# Mutating a minibinder against a YdhG-like domain

The target was a YdhG-like domain-containing protein from Burkholderiales.

Target sequence: MRRPLQSPALINAFYDSLRPEQRDTAQAMHKAIVSAAPLLRPEVKWGNLCFMNDGDNVMAIVLYKMHAHLQIFNGVQLVSEFPELDGAGKGMRHIKIRYRQPVNDQLVRELTLACLQAWGRSSPRWG

Starting binder sequence: SIRAQIREITDAIQEVDRQLAQIAERMKRADADLRELGRQRRASRRIRAVLMRYLRGKLRELAAQ

Folding the sequences together gives this model.
Amino acid sequence: MRRPLQSPALINAFYDSLRPEQRDTAQAMHKAIVSAAPLLRPEVKWGNLCFMNDGDNVMAIVLYKMHAHLQIFNGVQLVSEFPELDGAGKGMRHIKIRYRQPVNDQLVRELTLACLQAWGRSSPRWG
Amino acid sequence: SIRAQIREITDAIQEVDRQLAQIAERMKRADADLRELGRQRRASRRIRAVLMRYLRGKLRELAAQ
């Protein structure tokens, strides 16, 4: 059974709710993620723009007052390859992106591909 | 002896100090969780407000037909 898509109105409202500098940063990250992994599904969850693989959270764009995070839910598996990753939780790591500065779209694309590759290695069939 | 009693009390103080540090760290985490929930609620309310503006606009268009 295919997962239902969220209404396009919800993603539009997410972007319309942002300040212009937040919107610019989020759109640049969004474009980079989709260019690397076009099959990830964007969903608005908890006020964030999440990118889903078969119902699992893979990445999220989170807007704070003065900066954004690109959150990578299995990011702990990537820290040796990507020293830019920060955070102390059990699995999630992030990069911090300041508004009105260029988004490093190459890094975002590389992180997107790397987290999916790690996810494929560490997602054995259950059952 | 009094010296042994002082050692026992000192050890007990050290154990309470360890427990107080654990409580303080749990309080910091709870405060961080509450701040994050507040951010999520504000963001979700802003999105809802945008959607309400869309809806009112469409209802006005419908009423004009």

Every structure and binding outcome described here was predicted by computation, and none was measured.

## Variant 1: Glu36Gln

Glu36, on the binder's second helix, only grazed the target's Tyr64. Replacing it with glutamine was predicted to be neutral, so the starting design remained the baseline, the best design so far and the parent of the next variant. Gln36 made no steady contact, and binder Arg39 lost its hydrogen bond to target Asn48. Neither that bond nor the negative charge appeared essential.

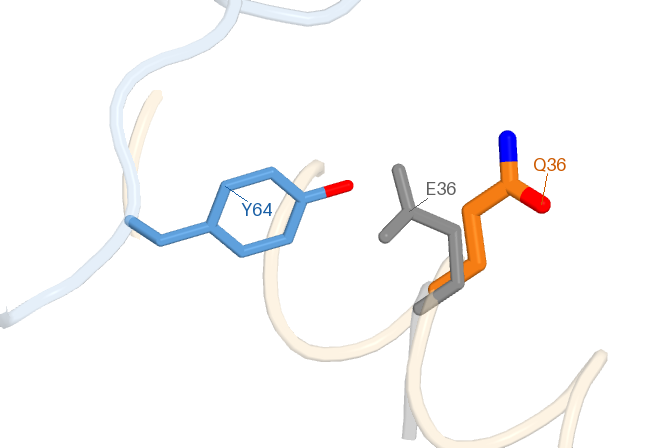
Glu36Gln beside target Tyr64, with the old side chain in gray, the new one in orange and the target in blue. Here and below, any dashes link polar atoms that lie close in one sampled model; the discussion ignores those that don't recur across predictions.

## Variant 2: Gln40Met, Ile47Tyr and Val50Gln

Three second-helix residues changed together. Gln40 had rested against target Trp46, Ile47 against Ala13, Phe14 and Gly47, and Val50 against Ala13, Asp16 and Ser17. The variant ranked worse than the baseline. It could not be placed reliably on the target, so its new contacts were unknown. Tyrosine may have been too bulky for the space isoleucine filled, but any of the three mutations could have contributed.

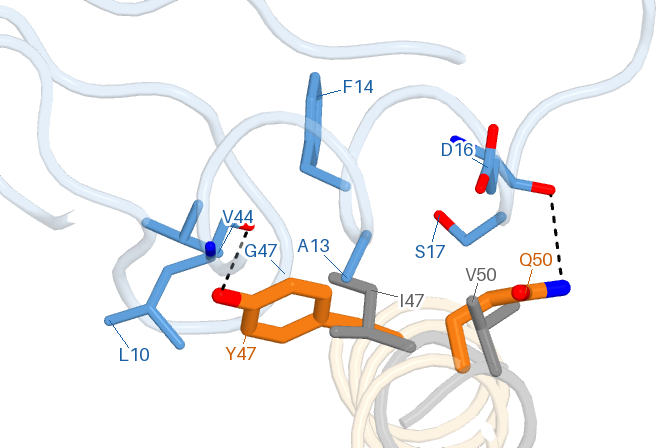
Ile47Tyr and Val50Gln with target Ala13, Phe14, Asp16, Ser17 and Gly47.

## Variant 3: Arg39Leu

Leucine replaced binder Arg39, which had hydrogen-bonded to target Asn48 and leaned on Tyr64. The variant ranked about level with the baseline and was not kept. Leu39 gave up the hydrogen bond but still touched Tyr64. Arginine has a long hydrocarbon stem beneath its charged tip, and leucine probably offered the aromatic ring a comparable surface.

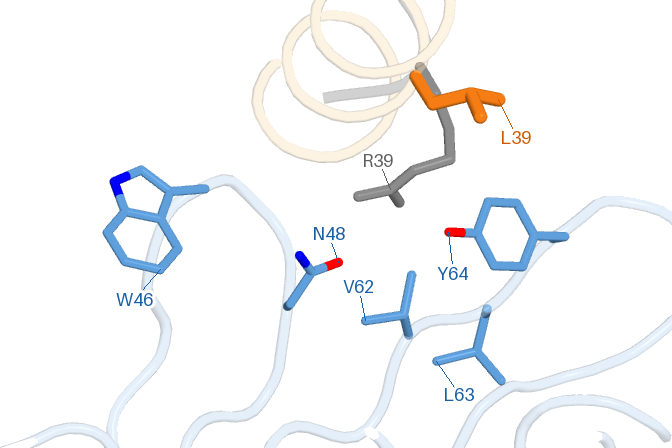
Arg39Leu with target Asn48, Val62, Leu63 and Tyr64.

## Variant 4: Tyr54Glu

Binder Tyr54, which lay against target Ala13 and hydrogen-bonded to Asp16, became glutamate. This mutation was predicted to be deleterious. No dependable binding arrangement emerged, but chemistry suggested two costs: the loss of a ring that covered Ala13, and a negative charge placed near the acidic Asp16.

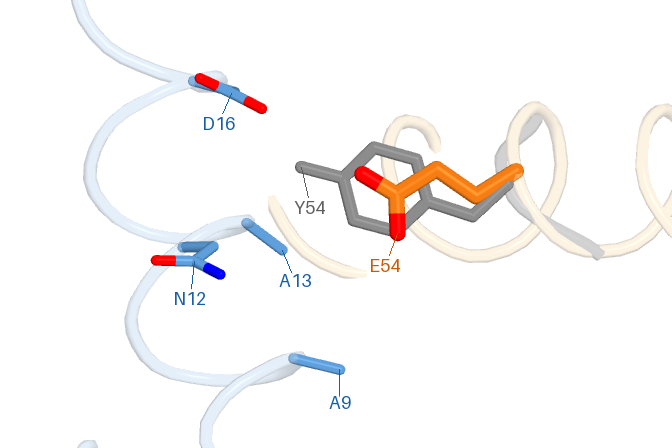
Tyr54Glu with target Ala9, Asn12, Ala13 and Asp16.

## Variant 5: Ile47Trp

Tryptophan took the place of binder Ile47, which had sat where Ala13 and Phe14 of a target helix met Gly47 of a target loop. The variant underperformed severely in silico, and its position on the target was uncertain. Alanine and glycine have no long side chains to swing aside, so the large indole ring probably could not fit without pushing the proteins apart.

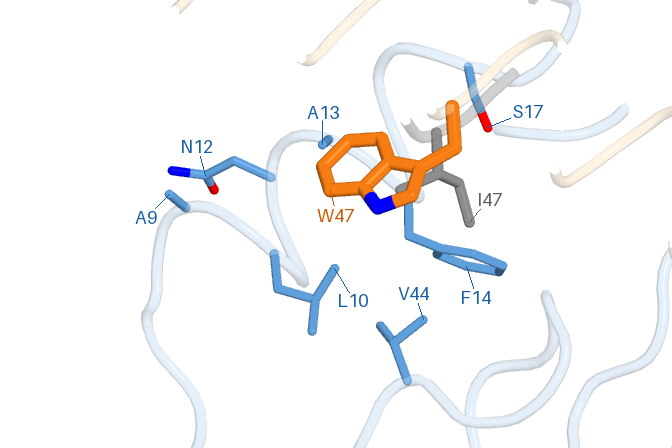
Ile47Trp, overlaid on the baseline pose, with target Leu10, Ala13, Phe14 and Val44.

## Variant 6: Glu36Phe, Gln40Met and Ile47Asn

These mutations altered binder Glu36, at the fringe of target Tyr64, along with Gln40 on Trp46 and Ile47 on Ala13, Phe14 and Gly47. The result was expected to be a much weaker binder. Its contacts could not be assigned with confidence. Asparagine at position 47 was a plausible cause, since burying an amide without hydrogen-bond partners is costly, although its effect was not separated from the others.

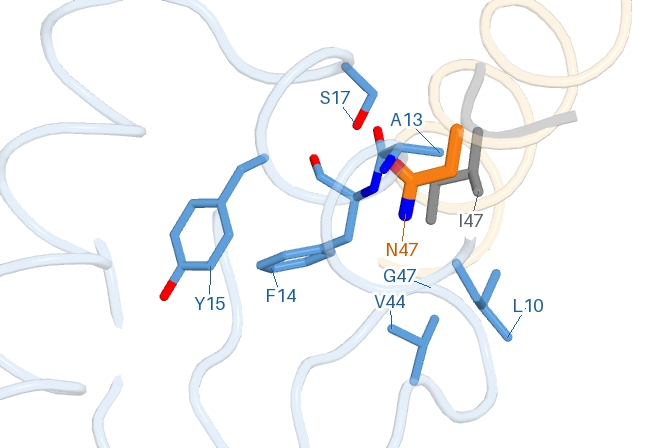
Ile47Asn, overlaid on the baseline pose, with target Leu10, Ala13, Phe14 and Gly47.

## Variant 7: Arg39Leu, Ile47Val and Leu51Ala

Three binder side chains were shortened. Arg39 had reached target Asn48 and Tyr64, Ile47 had met Ala13, Phe14 and Gly47, and Leu51 had covered Ala9 and Ala13. The combination ranked far worse, with no trustworthy model of the complex. Since Arg39Leu alone had been neutral, the likelier cause was the loss of hydrophobic bulk at positions 47 and 51, one helical turn apart.

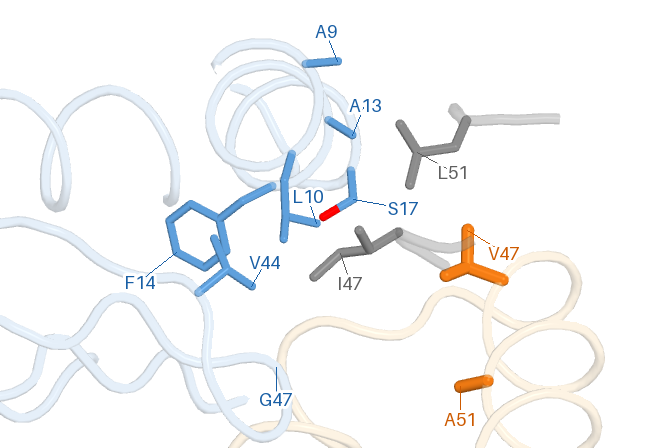
Ile47Val and Leu51Ala, overlaid on the baseline pose, with target Ala9, Leu10, Ala13 and Phe14.

## Variant 8: Arg7Glu

This mutation reversed the charge of Arg7, a residue on the binder's first helix with no lasting target contact. It was predicted to be neutral, and the baseline stood. Glu7 did not engage the target either, so the position was probably too far from the interface for its charge to matter.

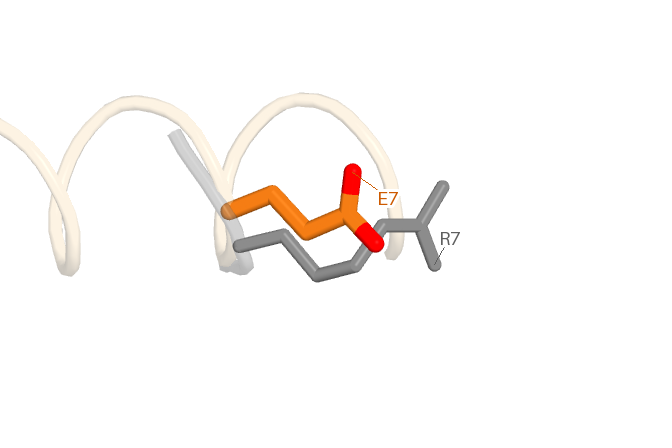
Arg7Glu, with the baseline binder overlaid on the new pose and no target residue near enough to draw.

## Variant 9: Ile47Val

Here binder Ile47 alone became valine, removing one carbon from the side chain that touched target Ala13, Phe14 and Gly47. The variant underperformed in silico and yielded no reliable pose. Valine retains isoleucine's nonpolar character and beta branching, so the loss pointed to an underfilled site. Variant 7 had fallen further, suggesting that its other mutations, most plausibly Leu51Ala, carried an added cost.

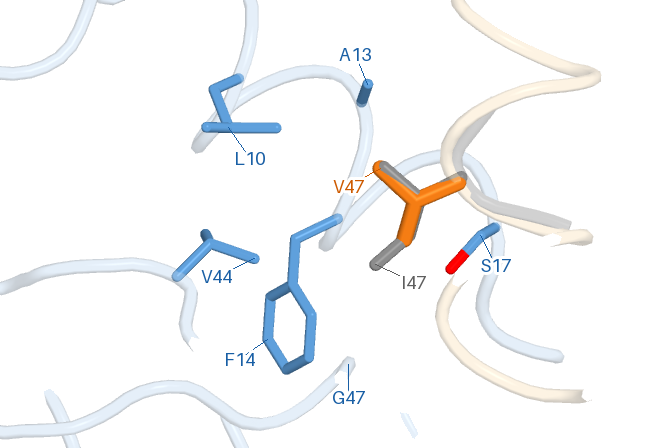
Ile47Val with target Ala13, Phe14, Val44 and Gly47.

## Variant 10: Glu36Phe, Arg39Ser and Leu51Met

Before these mutations, binder Glu36 had brushed target Tyr64, Arg39 had engaged Asn48 and Tyr64, and Leu51 had lain over Ala9 and Ala13. Together the changes were predicted to be deleterious, and the binding geometry was unresolved. Serine may have been too short to reach Tyr64, or flexible methionine may have fitted the two alanines less well than leucine. An effect of Phe36 could not be excluded.

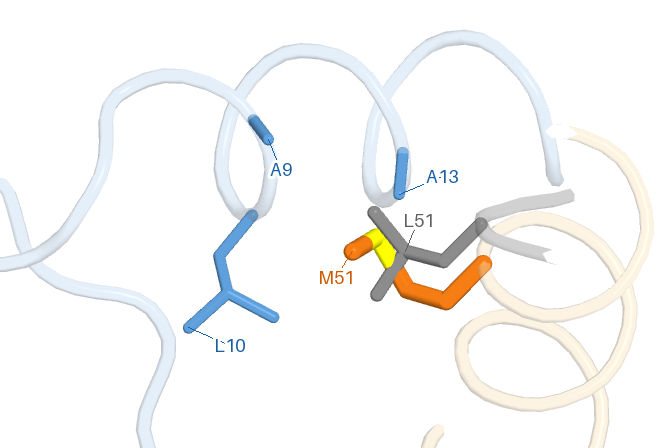
Leu51Met with target Ala9, Leu10 and Ala13.

## Variant 11: Ile47Met

Methionine, similar in volume to isoleucine, replaced binder Ile47 against target Ala13, Phe14 and Gly47. The variant ranked worse, and its placement was too uncertain to reveal contacts. Shape apparently mattered as well as size: an unbranched, flexible chain fills space differently and loses more freedom when buried.

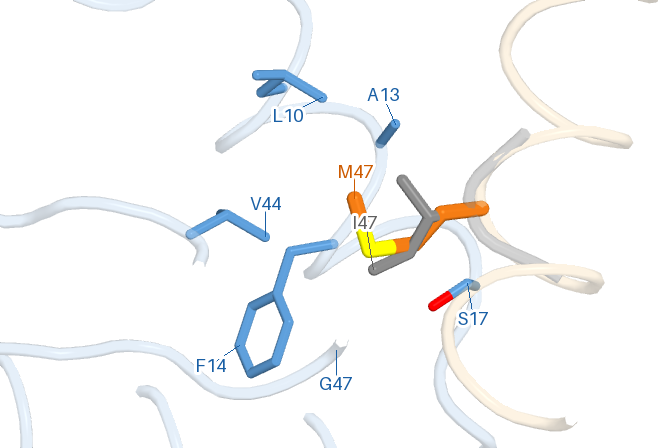
Ile47Met with target Leu10, Ala13, Phe14 and Gly47.

## Variant 12: Glu36Leu, Arg46Trp and Tyr54Lys

Binder Glu36 and Arg46 had made only glancing contact with target Tyr64 and Ser17, respectively, while Tyr54 had covered Ala13 and hydrogen-bonded to Asp16. Mutating all three was predicted to be strongly deleterious. No credible complex was obtained. Lysine might in principle have paired with Asp16, but any such attraction seemed outweighed by the missing ring, the other two mutations, or both.

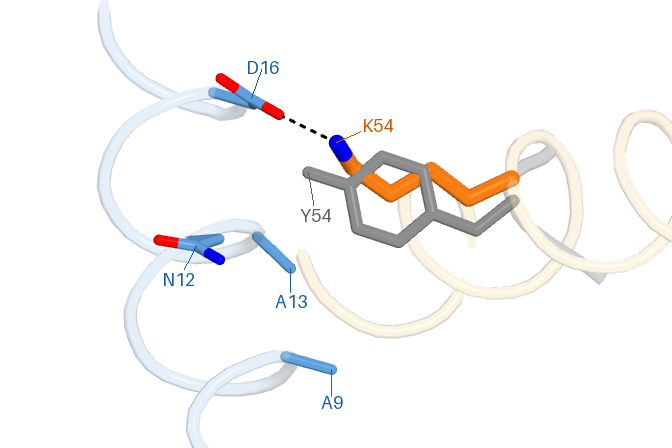
Tyr54Lys with target Ala9, Asn12, Ala13 and Asp16.

## Variant 13: Glu36Asp, Gln40Ser and Ile47Lys

This variant shortened binder Glu36, near target Tyr64, and Gln40, against Trp46, and put lysine where Ile47 had met Ala13, Phe14 and Gly47. It was expected to be a far weaker binder, leaving the starting design as the baseline. With no settled pose, the reason could only be inferred. Burying a charge in a nonpolar site is expensive, and serine may also have left Trp46 less covered.

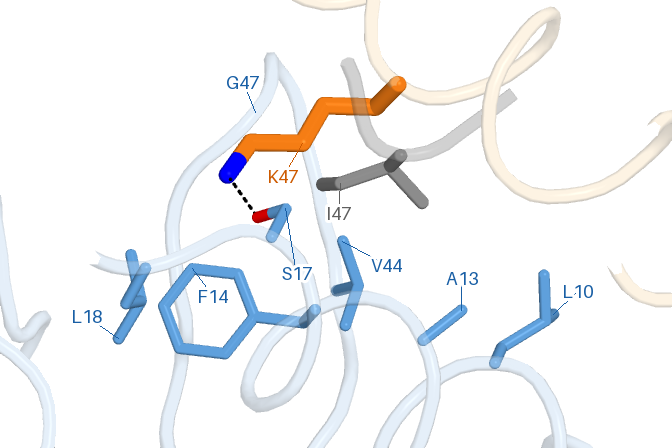
Ile47Lys with target Ala13, Phe14, Leu18 and Gly47.

## Variant 14: Arg39Phe

Binder Arg39, the partner of target Asn48 and Tyr64, became phenylalanine. The variant outperformed the starting design in silico and became the new baseline. Phe39 lacked the hydrogen bond to Asn48 but spread across target Val62, Leu63 and Tyr64. Binder Glu36 also settled against Tyr64 and hydrogen-bonded to it. Leucine at position 39 had reached only Tyr64 and been neutral, so the gain probably came from the broader reach of the flat ring, perhaps helped by the Glu36 contacts.

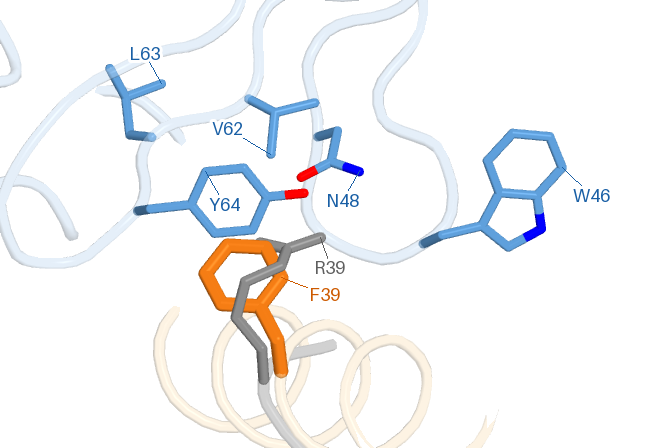
Arg39Phe with target Asn48, Val62, Leu63 and Tyr64.

## Variant 15: Gln5Arg, Phe39Arg and Ser44Thr

In the new baseline, Gln5 on the binder's first helix had no steady partner, Phe39 covered target Val62, Leu63 and Tyr64, and Ser44 hydrogen-bonded to the backbone of target Gly47. The triple mutant ranked worse and was dropped.

Arg5 stayed off the target, and Thr44 preserved the backbone bond. Arg39 regained its contacts with Asn48 and Tyr64, while the wider hydrophobic contact and Glu36's hold on Tyr64 disappeared. Undoing the previous gain was the simplest explanation, though the other mutations were not tested alone.

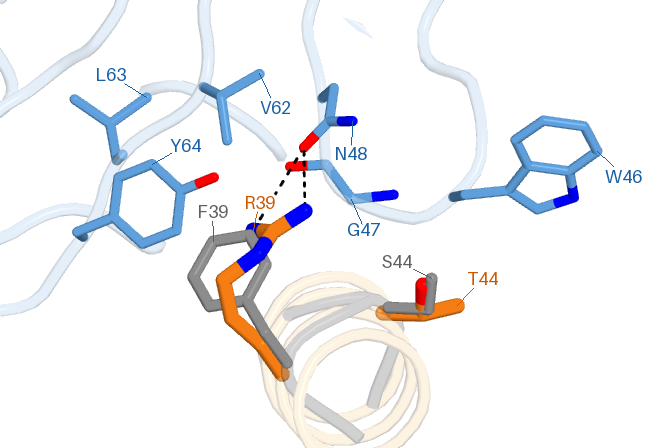
Phe39Arg and Ser44Thr with target Gly47, Asn48, Val62, Leu63 and Tyr64.

## Variant 16: Ala30Glu, Arg35Val and Phe39Arg

Ala30, in the loop between the binder's helices, and Arg35, early in the second helix, had no steady target contacts, whereas Phe39 lay across target Val62, Leu63 and Tyr64. Changing all three was predicted to be strongly beneficial, and this variant became the baseline.

Neither Glu30 nor Val35 engaged the target. Arg39 returned to Asn48 and Tyr64, Glu36 lost its hold on Tyr64, and binder Ile47 lost contact with target Gly47. The gains lay on the binder's first helix: Glu8 formed a backbone hydrogen bond with target Ser7, and Ala12 and Glu15 closed against target Leu10.

With arginine restored, this design differed from the start only by Ala30Glu and Arg35Val, so its advantage over the start belonged to one or both of them. Their own contacts did not explain it. They may have adjusted the loop or the packing between the helices, seating the first helix better on the target.

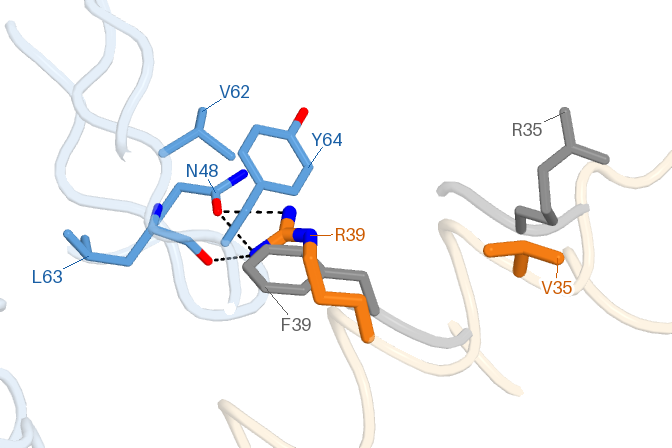
Phe39Arg and Arg35Val with target Asn48, Val62, Leu63 and Tyr64.

## Variant 17: Thr10Ile, Gln22Glu and Arg26Met

All three mutations fell on the binder's first helix. In the baseline, Thr10 had no regular target contact, Gln22 hydrogen-bonded to target Trp46, and Arg26 lay against the same residue. The variant ranked about the same and was not carried forward. Ile10 remained out of contact, Glu22 kept the hydrogen bond, and Met26 still touched Trp46. Glutamate can accept a hydrogen bond as glutamine does, and methionine resembles arginine's stem, so both probably filled the old roles.

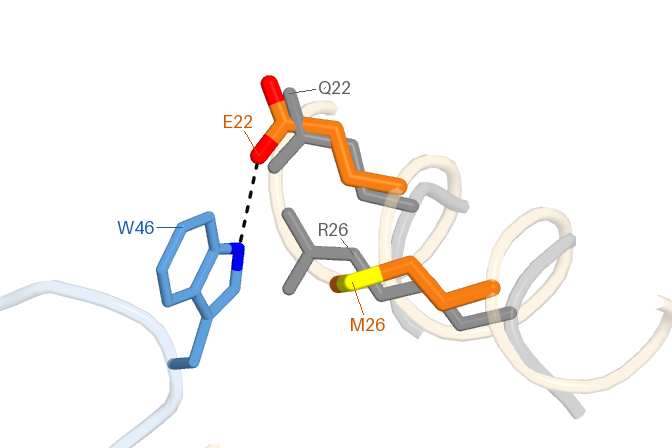
Gln22Glu and Arg26Met with target Trp46.

## The final design

The best design overall was variant 16, which ranked far better than the start and had a confidently predicted interface. Its net mutations were Ala30Glu and Arg35Val.

Final binder sequence: SIRAQIREITDAIQEVDRQLAQIAERMKREDADLVELGRQRRASRRIRAVLMRYLRGKLRELAAQ

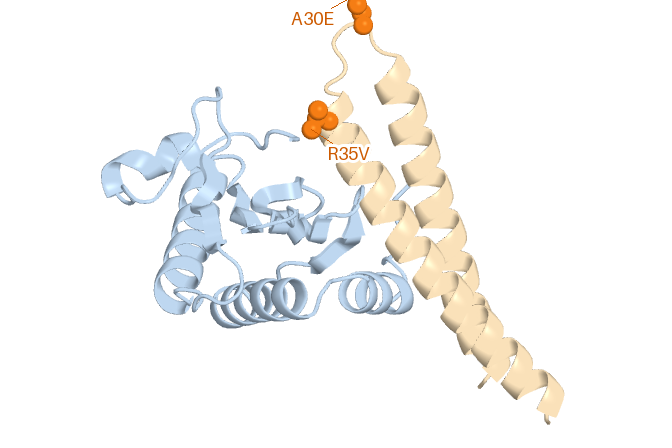
The whole final complex, with the target in pale blue, the binder in pale orange and the side chains changed by Ala30Glu and Arg35Val as orange spheres.

## What this target wants from a binder

The predictions favored a closely fitted hydrophobic stripe of binder Ile47, Val50, Leu51 and Tyr54 along the target helix around Ala13. Isoleucine was preferred at position 47 over smaller valine, flexible methionine and especially bulky tryptophan. Tyrosine suited position 54, offering both a ring and a hydrogen bond to target Asp16. The case for Val50 and Leu51 was less direct, because they changed only alongside other residues.

The target loop carrying Trp46 and Gly47 formed a second anchor in the final model. Binder Gln19, Gln22, Ile23, Arg26 and Gln40 surrounded the tryptophan, while Ala43 and Ser44 met the glycine. At positions 22 and 26, the predictions tolerated a pair of replacements that kept a hydrogen-bond partner and a long, nonpolar stretch of side chain.

Near target Tyr64, binder position 39 accepted arginine or leucine and favored phenylalanine in the starting background, although phenylalanine was never combined with Glu30 and Val35. That pair gave the largest predicted gain from outside the interface, accompanied by first-helix contacts with target Ser7 and Leu10.

Overall, the predictions favored keeping both helices on the target. They argued against resizing Ile47 or putting an acid at position 54 and, more tentatively, against polar or charged residues at 47, lysine at 54 and a shortened side chain at 51.